How a nanobody might grip the toxin RelE, one trial at a time

The target is RelE, the toxin half of a bacterial toxin-antitoxin pair, here from Mycobacteriaceae. The binder is a nanobody of 121 residues, numbered sequentially along its chain.

Target sequence: MADRDAQPWRIELSKEVDQWLDTLPLKAKAQAVRALDLLSERGTELGMPHSRKLADRLWELRFRCERVNQRITSTVEPKRRIITLTTFGKQRNNKRKEVQRARNVLRRHRGDSR

Starting nanobody sequence: QVQLVESGGGLVQAGGSLRLSCAASGFTVSNAYTWWYRQAPGKEREWVAAISLGDGSTWYADSVKGRFTISRDNAKNTVYLQMNSLKPEDTAVYYCNVHYKEGRTLYPRYWGQGTQVTVSA

In silico complex, binder last:
């Protein structure tokens, strides 16, 4: 029987995302935690406008963080785990660079985890 | 084993006060983001208040700001929601919820069973 109250996904924070979260002012921190809460609740079922696939095994969580359109990139692992990778504020000309950076971090993660 | 037990709900007249408790076991409340939500019959669950891990920074929804206060007692491993100047529209089941953190792992969100708050006119 399928779990009707699907278990939340476990979120593992990369060093980058963890350090970023620690630096946020209170209101921005609350907004970021709410976004992670939604990701933990919905997991792979979370879609646009909150989540988008960027590349093979690479996803972005999208949310407002005060005046910033914030992104947290992630990948999915077995046992209902979501591994965060990078975070960035969306700017006019930074998307391609940030997506490539996230892909590089994902490669390092996969090499370390096997 | 992580467990959350809410208590302190009840029936109160408008203008009154209640203090809800969320007693935690299996983790330390200072290592968790703790949230209070509420859900009235036929309505969506709404976010009411939050307290951050570590320094205990707080946040409130506009509908309760100035009336509700979230706090943490680390010695009792318990988070409280002090609710003052209660209104009939505050009537709901109140849930606490945590995102417990260990190192860089944010564990799955855990919910309590909820406690009923009923505010009569």
């Amino acid at each position: 029987m399928a779990d009707r109250d699907a278990q939340p996904w476990r979120i593992e924070l990369s060093k980058e995302v963890d350090q970023w979260l620690d630096t946020l002012p209170l209101k921005a921190k609350a907004q970021a935690v709410r976004a992670l809460d939604l990701l933990s609740e919905r997991g792979t079922e979370l879609g646009m406008p909150h989540s988008r696939k960027l590349a093979d095994r690479l996803w972005e969580l999208r949310f407002r963080c005060e005046r910033v359109n914030q992104r947290i990139t992630s990948t999915v692992e077995p046992k209902r785990r979501i591994i965060t990778l990078t975070t960035f504020g969306k700017q006019r000309n930074n998307k391609r660079k940030e997506v490539q950076r996230a892909r590089n971090v994902l490669r390092r993660h996969r090499g370390d985890s096997r | 084993q992580v467990q959350l037990v809410e208590s302190g709900g009840g029936l109160v007249q408008a203008g009154g006060s209640l203090r809800l408790s969320c007693a935690a076991s299996g983790f330390t409340v200072s290592n968790a983001y703790t949230w209070w939500y509420r859900q009235a019959p036929g309505k969506e669950r709404e976010w009411v208040a939050a307290i951050s891990l570590g320094d205990g920074s707080t946040w409130y929804a506009d509908s309760v700001k100035g009336r509700f206060t979230i706090s943490r007692d680390n010695a009792k491993n318990t988070v409280y929601l002090q609710m003052n100047s209660l209104k009939p529209e505050d009537t709901a089941v109140y849930y606490c919820n945590v995102h417990y953190k260990e190192g860089r792992t944010l564990y799955p969100r855990y919910w309590g069973q909820g406690t009923q708050v009923t505010v009569s006119a």

The site on the target combines a short strand (Arg10 to Glu12), the loop residues Pro8, Leu13 and Ser14, and helical residues running from Lys15 to Glu41. It is a mixed surface: greasy patches around Leu26, Ala30, Val33 and Leu36, acids at Asp18, Asp22, Asp37 and Glu41, and bases such as Arg10, Lys27 and Arg34. The starting nanobody meets it with all three CDR loops and some framework residues, and CDR3 runs alongside the strand.

Everything here, structures and outcomes alike, is computed from modeled complexes; nothing was measured. Each trial is compared with the best design so far, and its swaps are carried forward only if the predicted binding improves.

1. In the starting design, the binder's Trp59 in CDR2 lies against the target's Ala30. Arg109 in CDR3 forms salt bridges with Asp37 and Glu41 and also touches Pro8. Which direction does binding move with W59I and R109G together? Upward, by prediction, and both swaps are carried forward. Ile59 now rests on Leu26 and Lys27, while Gly109 keeps only a hydrogen bond from its backbone to Asp37. The contacts don't explain why giving up two salt bridges should pay, and the pair can't be separated.

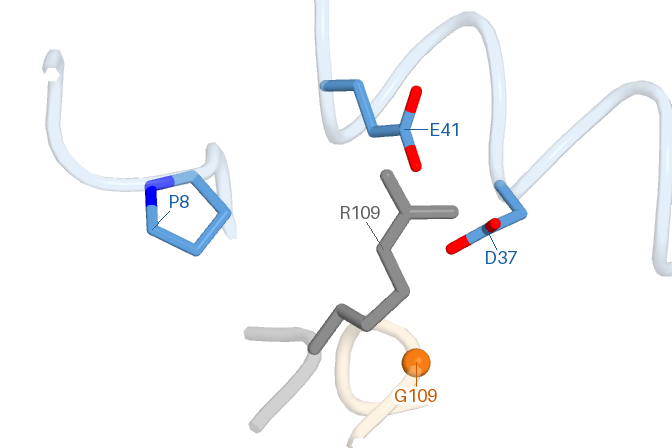
Close-up of R109G near target residues Pro8, Asp37 and Glu41, with the old side chain in gray, the new one in orange and the target's residues in blue. Dashes in these pictures mark polar contacts in a single prediction; a bond that most other predictions lack is treated as absent in the text.

2. Ile59 now sits on Leu26 and Lys27, and Pro108 in CDR3 lies against Pro8. What happens to binding if we go with I59W and P108A? It is predicted to get weaker, so both are dropped. Trp59 reaches the same two residues as Ile59, but Ala108 makes only loose contact with Pro8, Asp37 and Ser40. Alanine's small side chain probably offers too little surface here, though the trial doesn't isolate it.

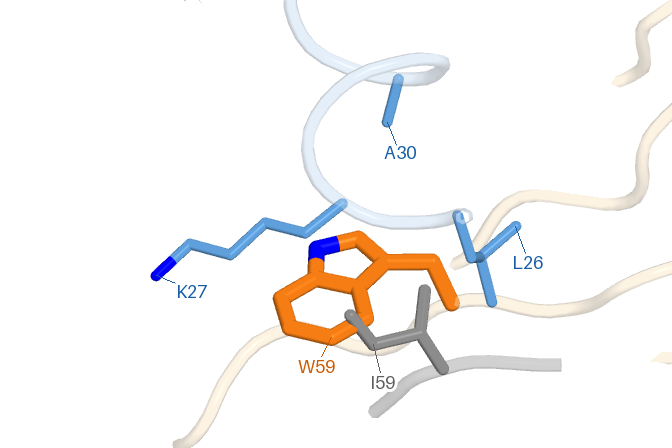
Close-up of I59W near target residues Leu26, Lys27 and Ala30.

3. Tyr33 in CDR1 covers Lys29 and Val33 of the target. Leu53 in CDR2 has no steady contact, and His99 in CDR3 touches Val33 and Asp37, with a hydrogen bond to Asp37. Would Y33W, L53S and H99L make the binder better? Probably, yes, and all three join the best design so far. Trp33 spreads over Leu26, Lys29, Ala30 and Val33; Ser53 still touches nothing; Leu99 keeps its two neighbors but not the hydrogen bond. The likeliest help is the wider aromatic surface of tryptophan, though the swaps came together.

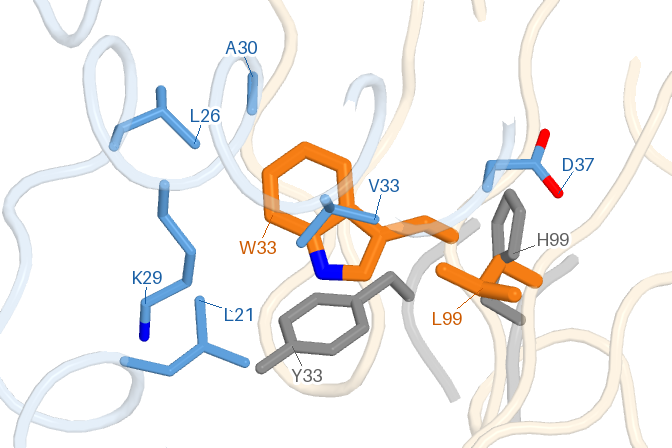
Close-up of Y33W and H99L near target residues Leu21, Leu26, Lys29, Ala30, Val33 and Asp37.

4. Ile59 now lies on Lys27 and Ala30. Thr105 in CDR3 touches Arg10 and Glu12 and hydrogen-bonds to Glu12. What do I59Y and T105F do to the binder's affinity for the target? They lower it, and the predicted drop is large. Tyr59 shifts to Leu26, and Phe105 touches Glu12 without a hydrogen bond. Phenylalanine's nonpolar ring is probably a poor partner for a charged glutamate.

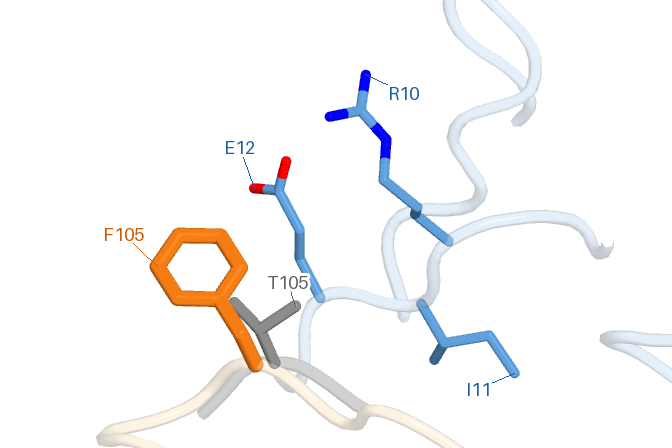
Close-up of T105F near target residues Arg10, Ile11 and Glu12.

5. Arg104 in CDR3 pairs backbone to backbone with Leu13, and its side chain also hydrogen-bonds to Leu13's backbone while lying along Leu13, Ser14, Lys15 and Asp18. Thr105 is as before. Which direction does binding move with R104W and T105N? Downward, the models predict. Trp104 keeps the backbone pairing and most of the neighbors, but loses the side-chain hydrogen bond. Asn105 sits only loosely near Ile11 and Glu12. The lost hydrogen bonds may be the cost.

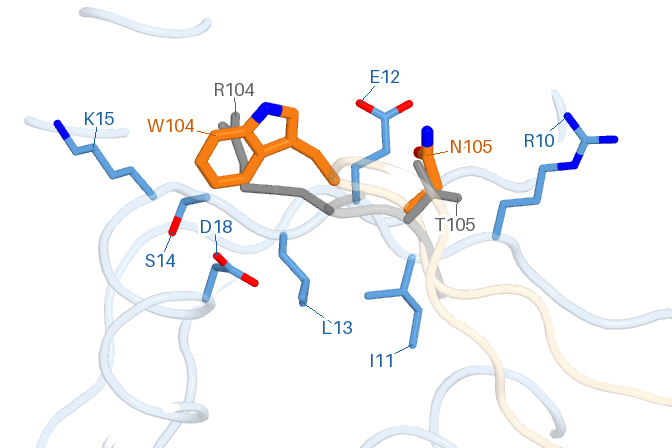
Close-up of R104W and T105N near target residues Arg10, Ile11, Glu12, Leu13, Ser14, Lys15 and Asp18.

6. Trp33 covers Leu26, Lys29, Ala30 and Val33, Ser57 in CDR2 touches Leu26, and Thr105 holds Arg10 and Glu12. What happens to binding if we go with W33L, S57K and T105I? It is predicted to get much weaker. Leu33 reaches only Leu26 and Lys29, Lys57 hovers loosely by Leu26, and Ile105 keeps its neighbors but not the hydrogen bond. Lys101 gains a salt bridge with Asp22, evidently not enough to compensate. Leucine is smaller than tryptophan, so lost coverage is a plausible part of the reason.

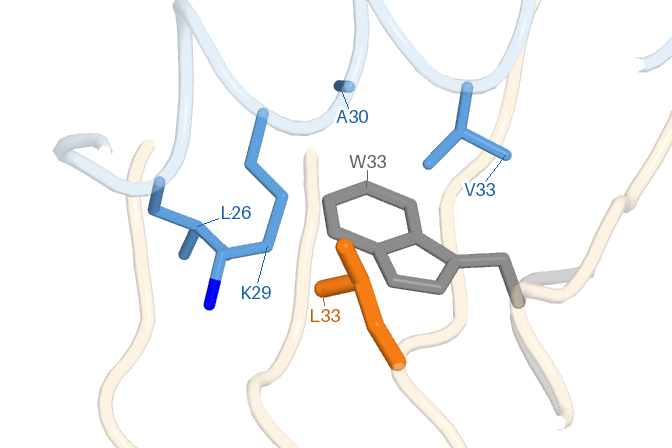
Close-up of W33L near target residues Leu26, Lys29, Ala30 and Val33.

7. Trp35 in CDR1 rests on the target's Arg34, Lys101 in CDR3 forms a salt bridge with Asp18, and Thr105 bonds to Glu12. Would W35D, K101H and T105R make the binder better? Probably not; it looks far worse. Asp35 has no steady contact, His101 is only loosely near Asp18, and Arg105 ends up close to Arg10. Two positive charges side by side should repel, which may account for some of the loss.

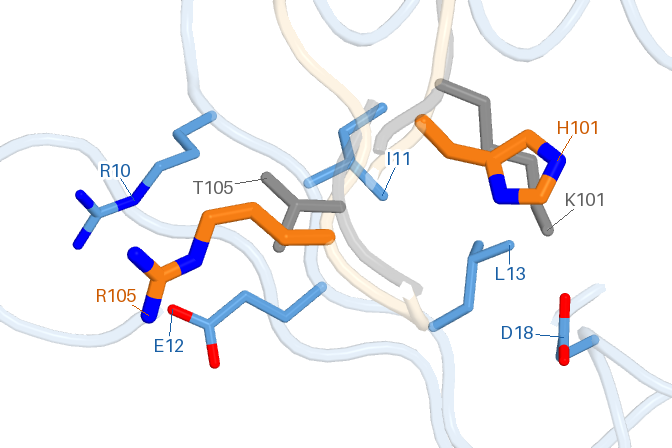
Close-up of T105R and K101H near target residues Arg10, Ile11, Glu12, Leu13 and Asp18.

8. Asn97 sits loosely near Asp37, and Gly103 loosely near Asp18. Leu106 pairs its backbone with Ile11 while its side chain fills in against Ile11, Leu13 and Leu36. What do N97D, G103P and L106V do to the binder's affinity for the target? They lower it, by a large predicted margin. Asp97 brings a negative charge up to Asp37, Pro103 touches nothing, and the shorter Val106 keeps the backbone pairing but reaches only Leu13. Repulsion between the two acids is one likely contributor.

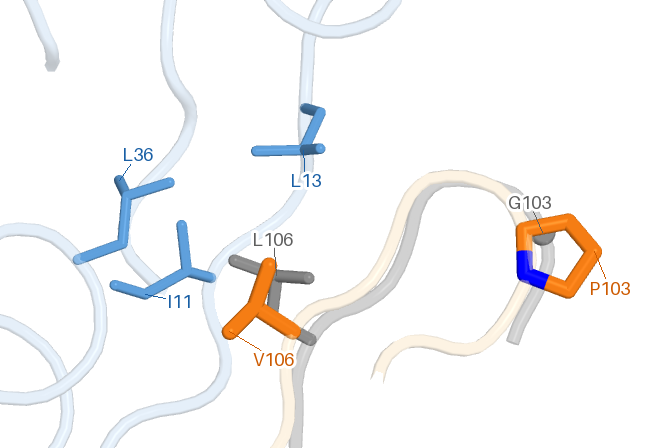
Close-up of L106V and G103P near target residues Ile11, Leu13 and Leu36.

9. Arg104 still holds Leu13 through backbone and side chain, and Pro108 lies on Pro8. Which direction does binding move with R104K and P108L? Downward, by prediction. Lys104 forms a salt bridge with Glu12 and keeps the backbone pairing, but loses the side-chain bond to Leu13 and the surrounding contacts. Leu108 settles on Leu36, Asp37 and Ser40. It seems that positive charge alone doesn't replace what arginine does at 104.

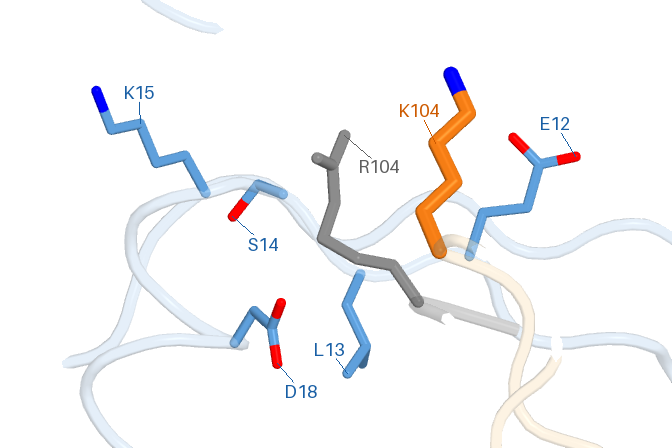
Close-up of R104K near target residues Glu12, Leu13, Ser14, Lys15 and Asp18.

10. Ile59 lies on Lys27 and Ala30, Arg104 grips Leu13 and its neighbors, and Tyr107 in CDR3 is loosely near Arg10. What happens to binding if we go with I59V, R104I and Y107L? It is predicted to get much weaker. Val59 finds Leu26 and Lys27, Ile104 retains only the backbone pairing, and Leu107 touches nothing. Isoleucine's side chain can't hydrogen-bond, which probably hurts at 104.

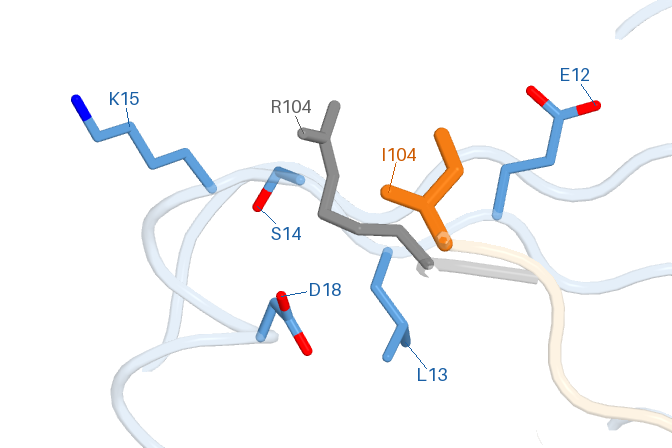
Close-up of R104I near target residues Glu12, Leu13, Ser14, Lys15 and Asp18.

11. Ser52 in CDR2 is loosely near Leu26, Asn97 loosely near Asp37, and Lys101 bridges to Asp18. Would S52N, N97Y and K101R make the binder better? Probably not; it looks far worse. Yet Asn52 now rests on Leu26, Tyr97 touches and hydrogen-bonds to Asp37, and Arg101 keeps the salt bridge. Trp35 does lose Arg34, but the contacts don't explain so large a drop.

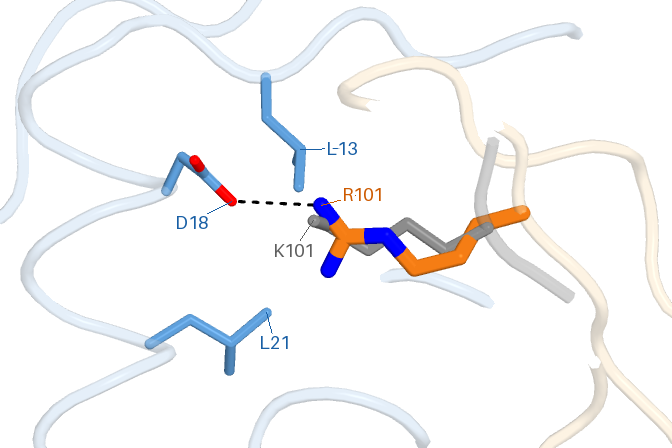
Close-up of K101R near target residues Leu13, Asp18 and Leu21.

12. Ser57 touches Leu26, and Lys101 bridges to Asp18. What do S57I and K101R do to the binder's affinity for the target? They are predicted to lower it. Ile57 stays on Leu26, and Arg101 bridges to both Asp18 and Asp22, which looks like a gain. Elsewhere, Thr105 loses its hydrogen bond to Glu12, and that may be part of the cost.

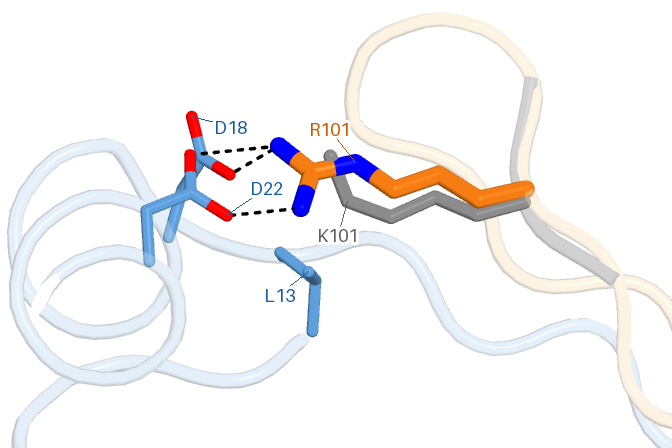
Close-up of K101R near target residues Leu13, Asp18 and Asp22.

13. Arg104 grips Leu13, and Leu106 sits among Ile11, Leu13 and Leu36. Which direction does binding move with R104A and L106F? Downward, the models predict. Ala104 keeps only its backbone pairing. Phe106 keeps its pairing too and touches Leu13, Leu21 and Leu36, but not Ile11. Alanine is too short to replace arginine's reach, a probable part of the loss.

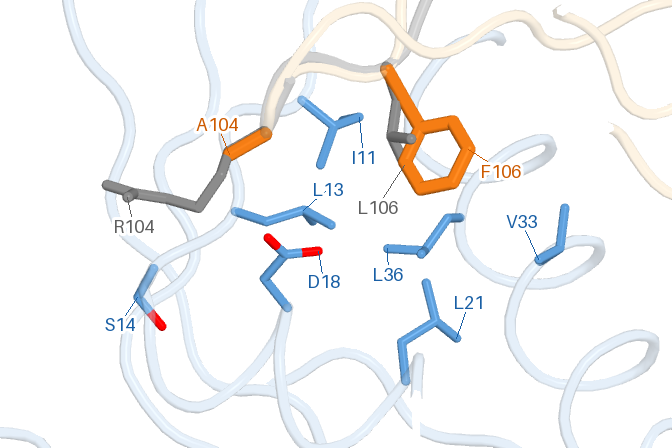
Close-up of L106F and R104A near target residues Ile11, Leu13, Ser14, Asp18, Leu21, Val33 and Leu36.

14. Leu99 touches Val33 and Asp37, and Leu106 is in place as before. What happens to binding if we go with L99Y and L106W? It is predicted to weaken. Tyr99 keeps Val33 but not Asp37. Trp106 keeps its backbone pairing and touches Ile11, Leu21, Val33 and Leu36. That is no poorer a set of neighbors, so the contacts don't settle it; perhaps the larger rings fit less well.

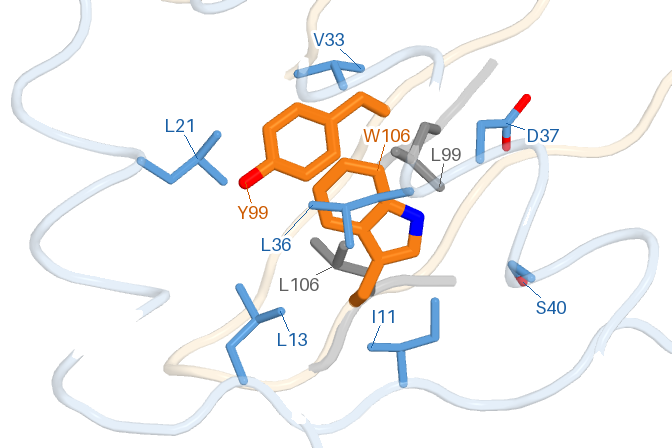
Close-up of L106W and L99Y near target residues Ile11, Leu13, Leu21, Val33, Leu36, Asp37 and Ser40.

15. Trp35 rests on Arg34, and Pro108 lies on Pro8. Would W35Q and P108T make the binder better? Probably, yes, and both are carried forward. Gln35 is only loosely near Val33 and Arg34. Thr108 touches and hydrogen-bonds to Asp37, and its backbone hydrogen-bonds to Ser40. Asn97 and the backbone of Gly109 also gain hydrogen bonds to Asp37. A polar threonine beside an acid is a plausible source of the gain, though W35Q came with it.

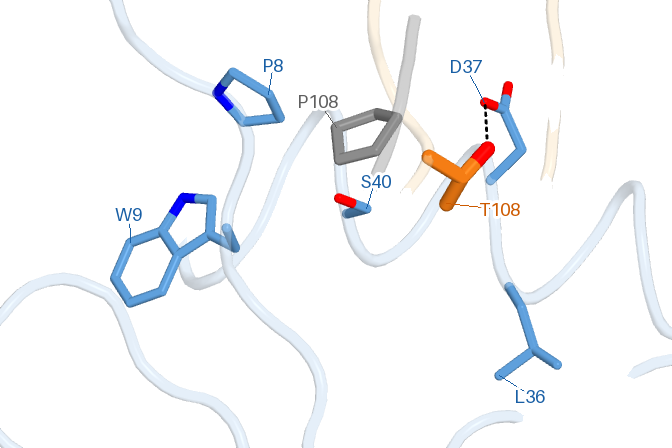
Close-up of P108T near target residues Pro8, Trp9, Leu36, Asp37 and Ser40.

16. Asn31 in CDR1 and Tyr107 have no steady contact, while Gly109's backbone hydrogen-bonds to Asp37. What do N31K, Y107E and G109A do to the binder's affinity for the target? They lower it, by prediction, so the design from trial 15 stands. Lys31 touches nothing, Glu107 forms a salt bridge with Arg10, and Ala109 loses the bond to Asp37. Thr105 lets go of Glu12, and Thr108 loses its hydrogen bond to Asp37. The new salt bridge probably doesn't repay those losses.

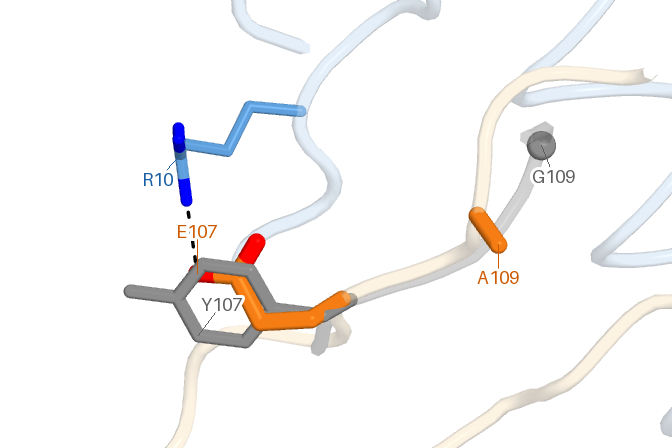
Close-up of G109A and Y107E near target residue Arg10, with the old binder laid onto the new pose.

The overall best is therefore the design from trial 15, carrying W59I, R109G, Y33W, L53S, H99L, W35Q and P108T. It is predicted to bind far better than the starting nanobody, and its modeled interface is a confident one.

Final nanobody sequence: QVQLVESGGGLVQAGGSLRLSCAASGFTVSNAWTQWYRQAPGKEREWVAAISSGDGSTIYADSVKGRFTISRDNAKNTVYLQMNSLKPEDTAVYYCNVLYKEGRTLYTGYWGQGTQVTVSA

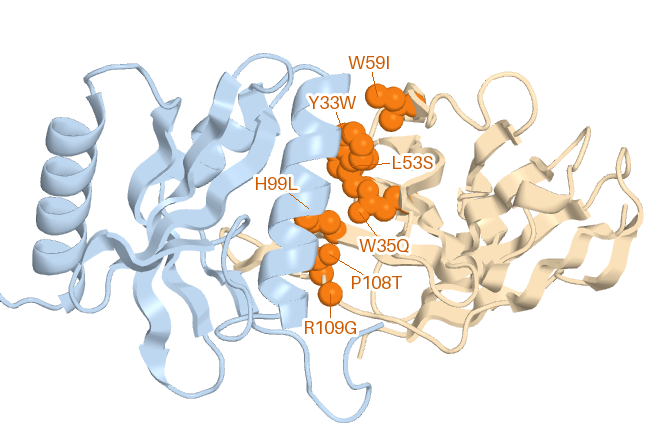
The whole final complex, with the target in pale blue, the binder in pale orange and the side chains that differ from the start as orange spheres.

What does this target want from a binder? The predictions favor a CDR3 that pairs with the strand and the loop after it, backed by a broad aromatic from CDR1. At 33, tryptophan is favored for covering Leu26, Lys29, Ala30 and Val33. At 104, arginine looks hard to replace: tryptophan, lysine, isoleucine and alanine all came with losses. At 105, threonine is favored for its hydrogen bond to Glu12, and at 106 leucine is preferred over both shorter valine and larger aromatics. Position 101 suits a positive charge facing Asp18 and Asp22, with lysine the safer choice. Near Asp37, small or polar residues that can hydrogen-bond, such as Asn97, Thr108 and the backbone of Gly109, seem to work together. Avoid an acid at 97 beside Asp37, and a base at 105 beside Arg10. Nearly all of these swaps were tested in company, so treat each lesson as a strong hint, not a proof.